# Reading a Minibinder Interface Through Its Mutations

A phenylalanine projects from a helix of our target, a STAS/SEC14 domain-containing protein from Micrococcaceae. Its ring belongs to a largely hydrophobic stretch of surface, bordered by more polar loops. Our starting design is a 79-residue minibinder with three helices.

Target sequence: MDEVFSVAGGKAALSLRPDGILHLVWAPGTYVQEEDAVSAVTMLNKISPDHDRPLLVDMRNAGNTSSRAREVFANPHAVSRVALLGESPVDQVIASFFTGVHRPQRPTRYFTSEATALSWLAGG

Starting design: MPYETVSGFYAGLFRILAEYQRALEEEGGVDPKDIFTRYMRKLLRFSKRVIKKSKSAEVREEARQAYGKFAKYLNDFLN

Backbone model:
Amino acid sequence: MDEVFSVAGGKAALSLRPDGILHLVWAPGTYVQEEDAVSAVTMLNKISPDHDRPLLVDMRNAGNTSSRAREVFANPHAVSRVALLGESPVDQVIASFFTGVHRPQRPTRYFTSEATALSWLAGG
Amino acid sequence: MPYETVSGFYAGLFRILAEYQRALEEEGGVDPKDIFTRYMRKLLRFSKRVIKKSKSAEVREEARQAYGKFAKYLNDFLN
């Protein structure tokens, strides 16, 4: 059975999938602030202490994310690569502008398809 | 006019994104933050033009939401 951890005071759920991918899901309408991002990253390190793992950040239902929270997610220590899963290409454009300025330390890509995101995280 | 479908509006956004990425590569003597600001403002102007001129209510609403997101992000970036 896969264990699910509540983080950020219940704003998000974090789990380790059977395929070894970390899965972070933000609750509907959530405004993600810096402390929420820190809480999530802290739990990622606890779940995967021995090696970096791919991370799927499911933001399809999240309301908004602060600039400071995005900076926290740019430099996660427990992850090998990051897929950001959102609802629209507008969010992809914003994410791409972000990476041009903040330069994430790990490969980071934006997706609107969960299947495509998982394929890329698995090595594609 | 040229952006009467949602997918056409998105293609316009991606065209501006590509221009931004090229500018980052080609304008090595310019502060990346100035390039960011220039092209975020281009996204805003394009979205506002679509809001004003598209004959599709669906496209106008999508552009309105995009404009709001771009404006908020630029404001967070500058302050």
């Amino acid at each position: 059975m896969d264990e699910v951890f509540s983080v950020a005071g219940g704003k998000a759920a974090l789990s380790l999938r059977p395929d070894g991918i970390l899965h972070l899901v933000w609750a509907p309408g959530t405004y993600v602030q810096e402390e929420d991002a820190v809480s999530a990253v802290t739990m990622l390190n606890k779940i995967s202490p021995d090696h970096d793992r791919p991370l799927l950040v499911d933001m399809r239902n999240a309301g908004n994310t602060s600039s400071r929270a995005r900076e926290v997610f740019a430099n996660p220590h427990a992850v090998s690569r990051v897929a950001l899963l959102g609802e629209s290409p507008v969010d992809q454009v914003i994410a791409s502008f972000f990476t041009g300025v903040h330069r994430p330390q790990r490969p980071t890509r934006y997706f609107t398809s969960e299947a495509t995101a998982l394929s890329w995280l698995a090595g594609g | 006019m040229p952006y009467e479908t949602v997918s056409g509006f998105y293609a316009g956004l991606f065209r501006i994104l590509a221009e931004y990425q090229r500018a980052l590569e080609e304008e090595g003597g310019v502060d990346p933050k100035d390039i960011f600001t220039r092209y975020m403002r281009k996204l805003l102007r394009f979205s506002k033009r679509v809001i004003k001129k598209s004959k599709s209510a669906e496209v106008r609403e999508e552009a309105r939401q995009a404009y709001g997101k771009f404006a908020k992000y630029l404001n967070d970036f500058l302050n």

All structures and binding outcomes here are computed predictions, and none has been measured in an experiment.

That phenylalanine is target F97, and binder helices 1 and 2 gather around it. Helix 3 lies across target V90, I94 and F98. Below, residues belong to the binder unless identified as the target's.

## 1. Y20M/D76L

Is the Y20M/D76L design a weaker or stronger partner for the target?

Prediction: Weaker, it appears. On helix 1, Y20 hydrogen-bonds to the backbone of target F97 and rests against target F97 and G100. Methionine has no hydroxyl and keeps only the packing with target F97, while L24 also loses touch with target G100. On helix 3, position 76 only grazes the target as either aspartate or leucine. The losses on helix 1 are a plausible cause, though the two mutations are not separated. The starting design remains the best design so far.

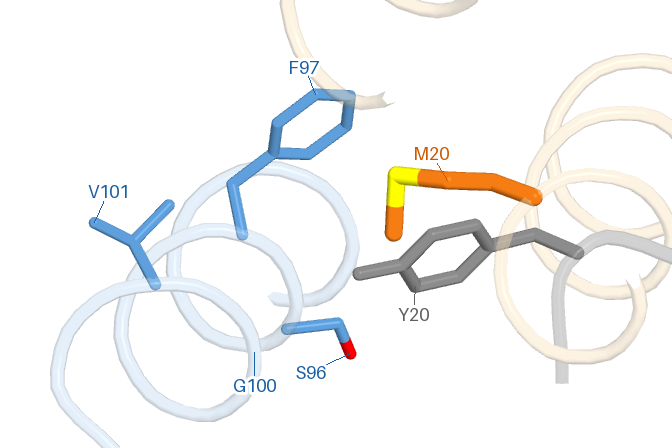
Y20M beside target S96, F97, G100 and V101, with the old side chain in gray, the new one in orange and target residues in blue. Throughout, dashed lines are the polar contacts of just the one model drawn; the text goes by what most predictions agree on, which may be fewer bonds.

## 2. F70S

Can you tell whether F70S affects how the binder binds the target?

Prediction: It doesn't appear to. F70, on helix 3, covers target V90, V93 and I94, whereas the small serine just brushes target I94. L43 and K69 each lose a contact as well, but L13 now reaches target V90 and L17 reaches target V93. This repacking may make up for the missing ring. The mutation is not kept.

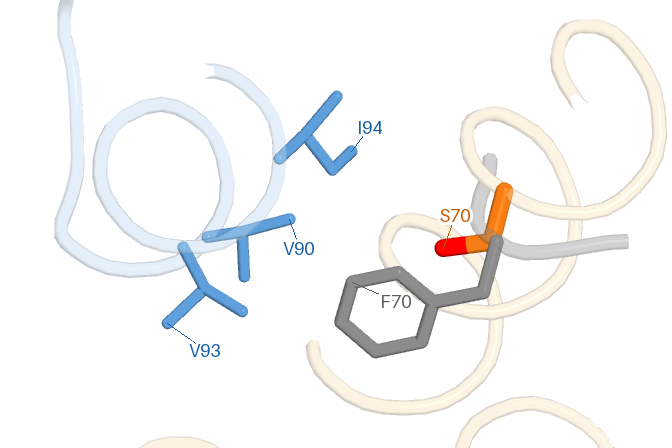
F70S with target V90, V93 and I94.

## 3. Y10E/F46Y

Does Y10E/F46Y represent an improvement in binding?

Prediction: No; binding is neither better nor worse. At position 10 on helix 1, glutamate lies against target P89 as tyrosine does, suggesting that this contact needs no aromatic ring. Position 46, on helix 2, has no lasting contact with the target in either form. Neither mutation is carried forward.

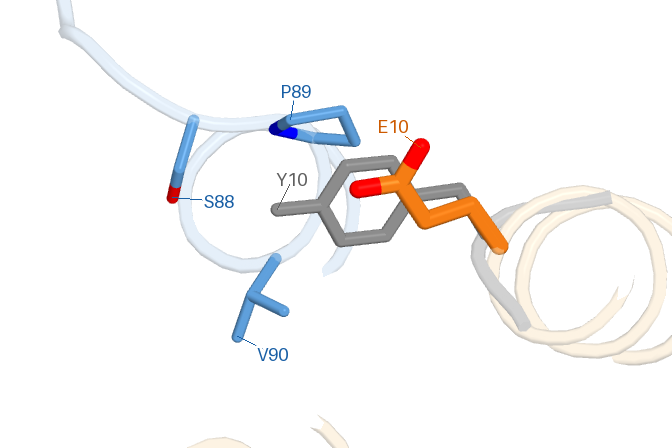
Y10E near target S88, P89 and V90.

## 4. Y39R

Does Y39R compromise recognition of the target?

Prediction: Yes, severely. Y39, on helix 2, sits against target F97. With arginine there, the binder cannot be placed reliably on the target, so its new contacts are unknown. A likely explanation is that a flexible, charged side chain is a poor substitute for a ring in this hydrophobic cluster. The mutation is dropped.

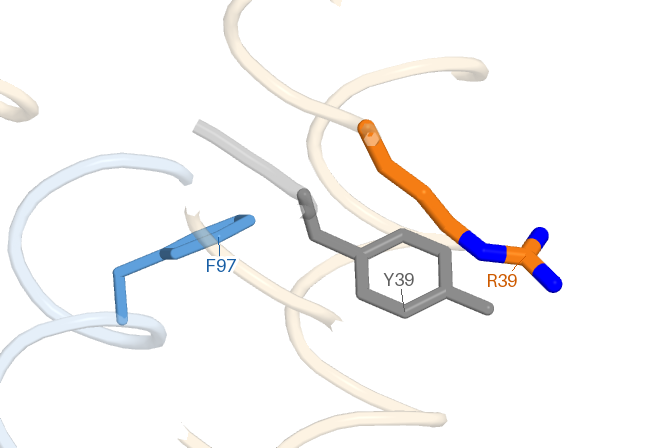
Y39R, overlaid on the earlier design's pose, with target F97.

## 5. Y20L/M40W

Does Y20L/M40W make the binder a weaker or stronger partner?

Prediction: Much weaker, it appears. Y20 on helix 1 and M40 on helix 2 both touch target F97, and replacing them leaves no dependable bound arrangement. Leucine cannot form tyrosine's hydrogen bond, and the bulky tryptophan may crowd the target's ring. Either or both could be responsible, and neither is kept.

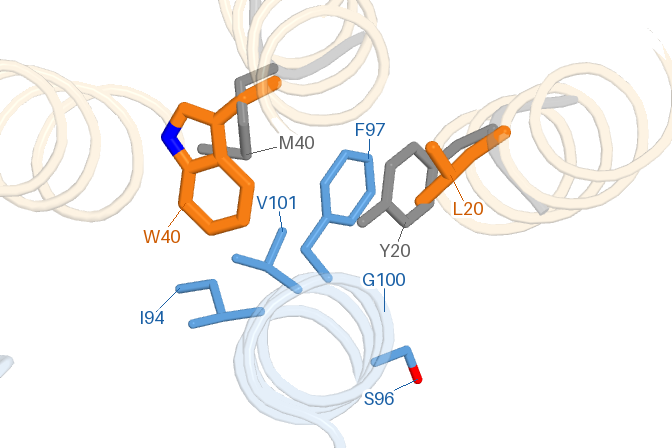
Y20L/M40W, overlaid on the earlier design's pose, with target I94, S96, F97, G100 and V101.

## 6. F36W

Would you expect F36W to affect binding?

Prediction: It doesn't seem to. On helix 2, tryptophan meets target F97 and V101 just as phenylalanine does, and K33 gains a contact with target V101. There appears to be room for a larger aromatic side chain, but no reward for it, so F36 stays.

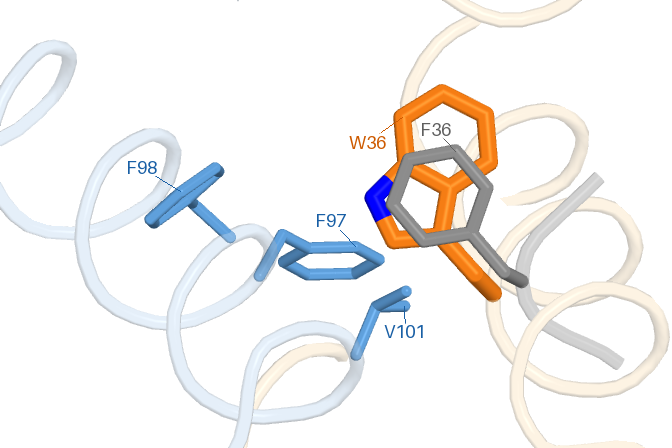
F36W beside target F97, F98 and V101.

## 7. Y10V

Is Y10V an improvement on the best design so far?

Prediction: No; binding is about the same. Valine preserves the contact between this helix 1 position and target P89. Since tyrosine, glutamate and valine all serve, a few carbon atoms against the proline may be enough. Y10 is retained.

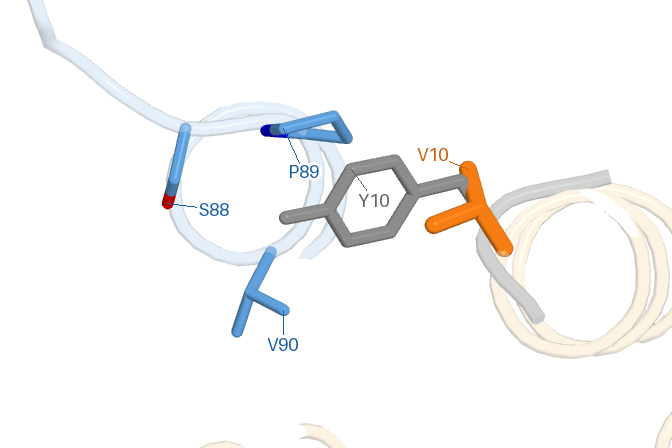
Y10V with target S88, P89 and V90.

## 8. S7E/G28P

Does S7E/G28P compromise recognition of the target?

Prediction: No, recognition is essentially unaffected. Position 7 on helix 1 gains a charge and position 28 in a loop gains a rigid proline, but neither engages the target consistently before or after. K69 slips off target V90 at no evident cost. Both mutations are left behind.

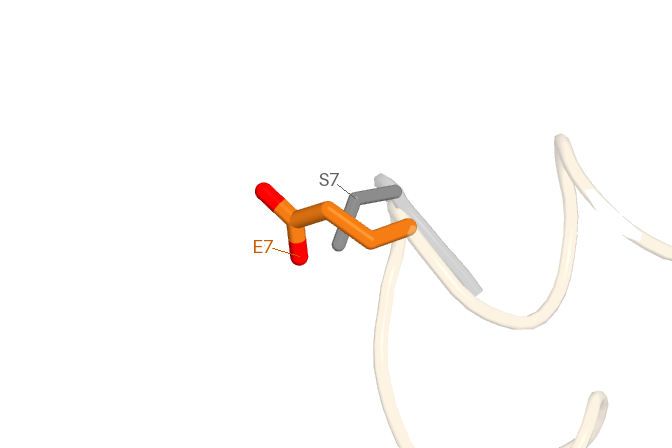
S7E, with no target residue close enough to be drawn.

## 9. K53E

Is the K53E design a weaker or stronger partner for the target?

Prediction: Apparently neither. This mutation reverses a charge on helix 2, where neither lysine nor glutamate holds a contact with the target, which probably explains the indifference. K69 again loses its packing with target V90. We continue from the starting design.

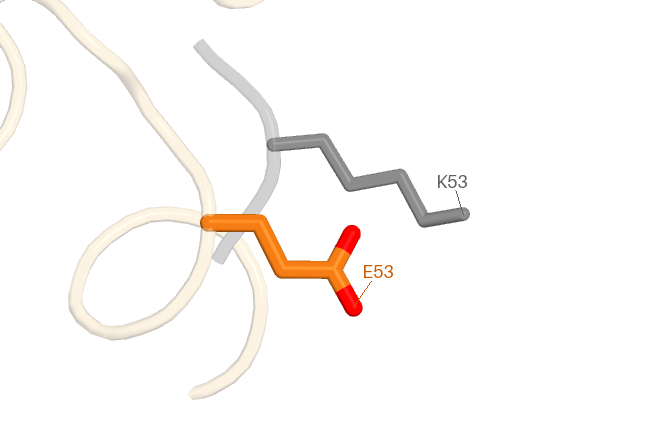
K53E, with no target residue near enough to appear.

## 10. Y20W/D76E

Can you tell whether Y20W/D76E affects binding?

Prediction: It seems to: binding weakens. W20 spreads over target S96, F97 and G100, but lacks tyrosine's hydrogen bond to the backbone of target F97, and L24 parts from target G100. Where D76 only skims target S67, the longer E76 hydrogen-bonds to target Y31 and touches target S66. The helix 1 losses resemble those in design 1 and may outweigh these gains, although both designs also alter position 76. The pair is discarded.

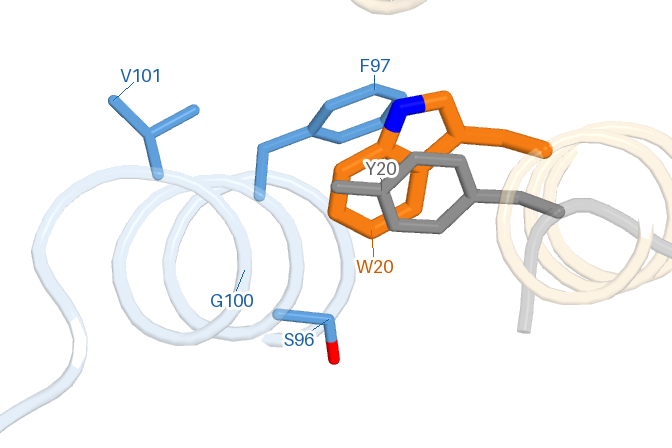
Y20W with target S96, F97, G100 and V101.

## 11. L43K/K69I

Does L43K/K69I represent an improvement in binding?

Prediction: No, a large regression. L43, on helix 2, nestles against target V93 and F97. K69, on helix 3, lies along target V90 and I94 and forms a salt bridge with target D91. The mutated binder has no trustworthy placement, so we can only reason from chemistry: lysine brings charge into a greasy patch, and isoleucine cannot form the salt bridge. Their separate costs are unknown, and both are dropped.

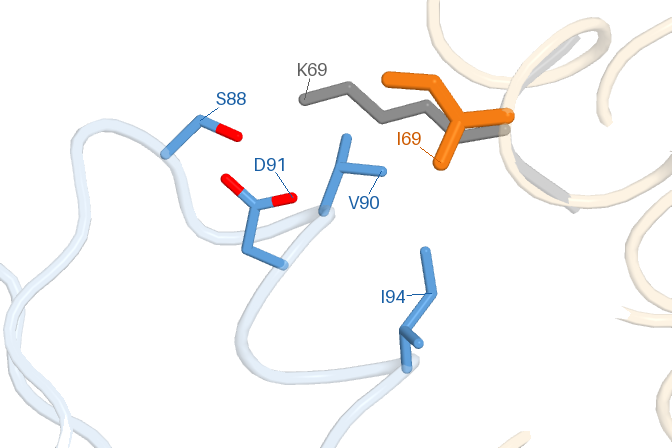
K69I, overlaid on the earlier design's pose, with target S88, V90, D91 and I94.

## 12. D76N

Does D76N impair recognition of the target?

Prediction: No, recognition is unaffected. Aspartate grazes target S67, and the neutral asparagine grazes target N64 instead. F36 picks up target F98 and Y73 picks up target N64, without a clear benefit. The charge at this spot on helix 3 seems to matter little, and D76 stays.

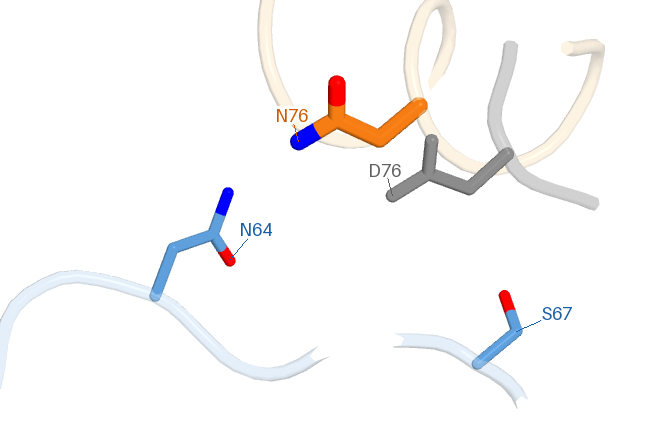
D76N near target N64 and S67.

## 13. L43I

Is the L43I design a weaker or stronger partner?

Prediction: Neither, it appears. Isoleucine gives up leucine's contact with target V93 but keeps the one with target F97. Compared with the lysine in design 11, this hints that hydrophobic character matters more than exact shape here on helix 2, though that design also changes K69. L43 is retained.

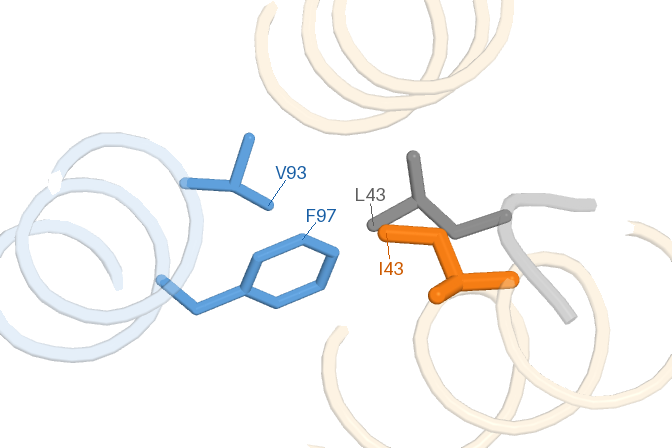
L43I beside target V93 and F97.

## 14. Y20S/Y73H

Would you say Y20S/Y73H affects how the binder binds?

Prediction: It doesn't appear to. S20 still touches target F97 but loses the backbone hydrogen bond and the contact with target G100. On helix 3, H73 keeps tyrosine's packing with target I94 and F98, and also touches and hydrogen-bonds to target N64. F36 gains target F98. The gains may offset the losses, or the Y20 hydrogen bond may matter less than earlier designs suggest. Neither mutation is adopted.

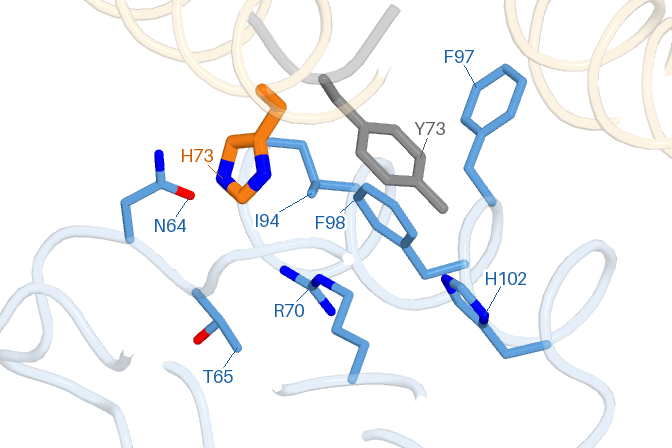
Y73H among target N64, T65, R70, I94 and F98.

## 15. L17Y/Y73Q

Does L17Y/Y73Q represent an improvement in binding?

Prediction: Yes, a large improvement. On helix 1, Y17 covers target S96 and F97, as leucine does. Q73 maintains the packing with target I94 and F98 while adding hydrogen bonds to target N64, target R70 and the backbone of target T65. Nearby, F36 and F77 both reach target F98 and F77 meets target S67, although Y20 leaves target G100.

Glutamine seems suited to this boundary, with a carbon stem for the hydrophobic side and an amide for the polar side. The larger ring at position 17 may also contribute, so the credit belongs to the pair. This becomes the best design so far.

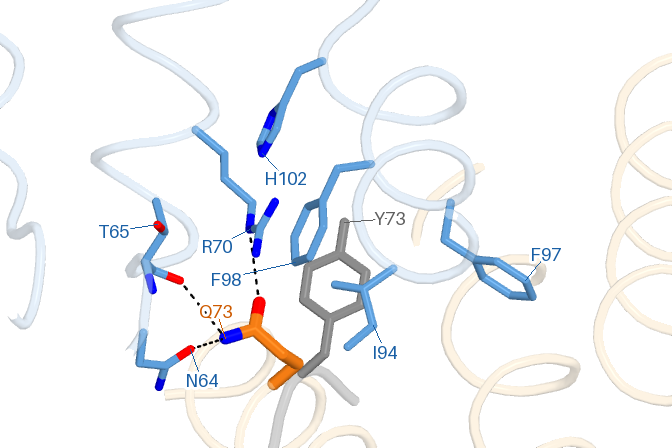
Y73Q among target N64, T65, R70, I94 and F98.

## 16. K72F

Does K72F, added to L17Y/Y73Q, compromise recognition of the target?

Prediction: No, recognition improves. K72, on helix 3, touches target N64, while phenylalanine reaches both target N64 and Y31. Q73 loses its hydrogen bond to target N64, but packing a ring against the target's tyrosine plausibly more than repays that loss. K72F joins the best design so far.

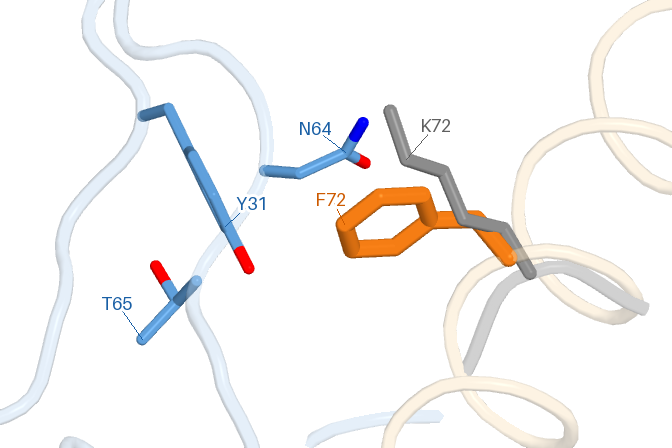
K72F with target Y31, N64 and T65.

## 17. Q73S/F77Q

Does Q73S/F77Q make the best design so far a weaker or stronger partner?

Prediction: Weaker, it appears. Both positions lie on helix 3. The short S73 still touches target F98 but loses target I94 and the hydrogen bonds to the target's R70 and T65 backbone. Q77 trades phenylalanine's packing with target S67, F98 and V101 for a hydrogen bond to target S67, and L43 loses target V93. The new bond seems insufficient compensation, though neither mutation can be blamed alone. Both are rejected.

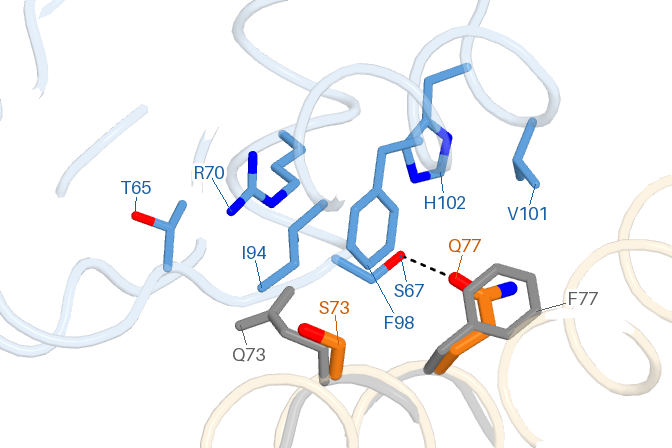
Q73S/F77Q with target T65, S67, R70, I94, F98 and V101.

## What this target wants from a binder

The best design overall carries L17Y/K72F/Y73Q and is predicted to bind far better than the starting design.

Final sequence: MPYETVSGFYAGLFRIYAEYQRALEEEGGVDPKDIFTRYMRKLLRFSKRVIKKSKSAEVREEARQAYGKFAFQLNDFLN

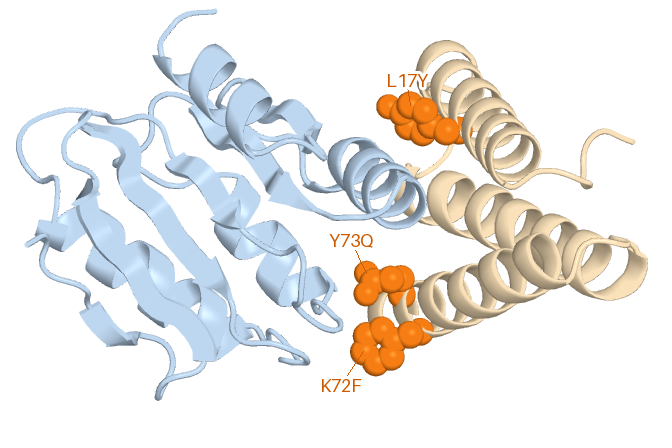
The whole final complex, with the target in pale blue, the binder in pale orange and the side chains of L17Y/K72F/Y73Q as orange spheres.

The predictions favor an aromatic and hydrophobic enclosure for target F97, built here from Y17, Y20, F36, Y39, M40 and L43, with Y20 also bonding to the target backbone. Along the same target helix, F14, A66 and F70 cover the stretch from target P89 to I94, and K69 supplies a positive partner for target D91.

Where helix 3 approaches the target's loops, the favored design has an aromatic ring at 72 against target Y31, a glutamine at 73 long enough to bond with target T65 and R70, and a hydrophobic ring at 77 over target F98 and V101.

There appears to be latitude at position 10, and F36W, L43I, D76N and even F70S are tolerated in the starting design. The mutations away from the interface bring no predicted gain. The clearest thing to avoid is arginine in place of Y39. With less certainty, because the evidence comes from paired mutations, the predictions also discourage charge at 43, extra bulk at 40, removing the salt bridge at 69, replacing Y20, and shortening 73 while making 77 polar.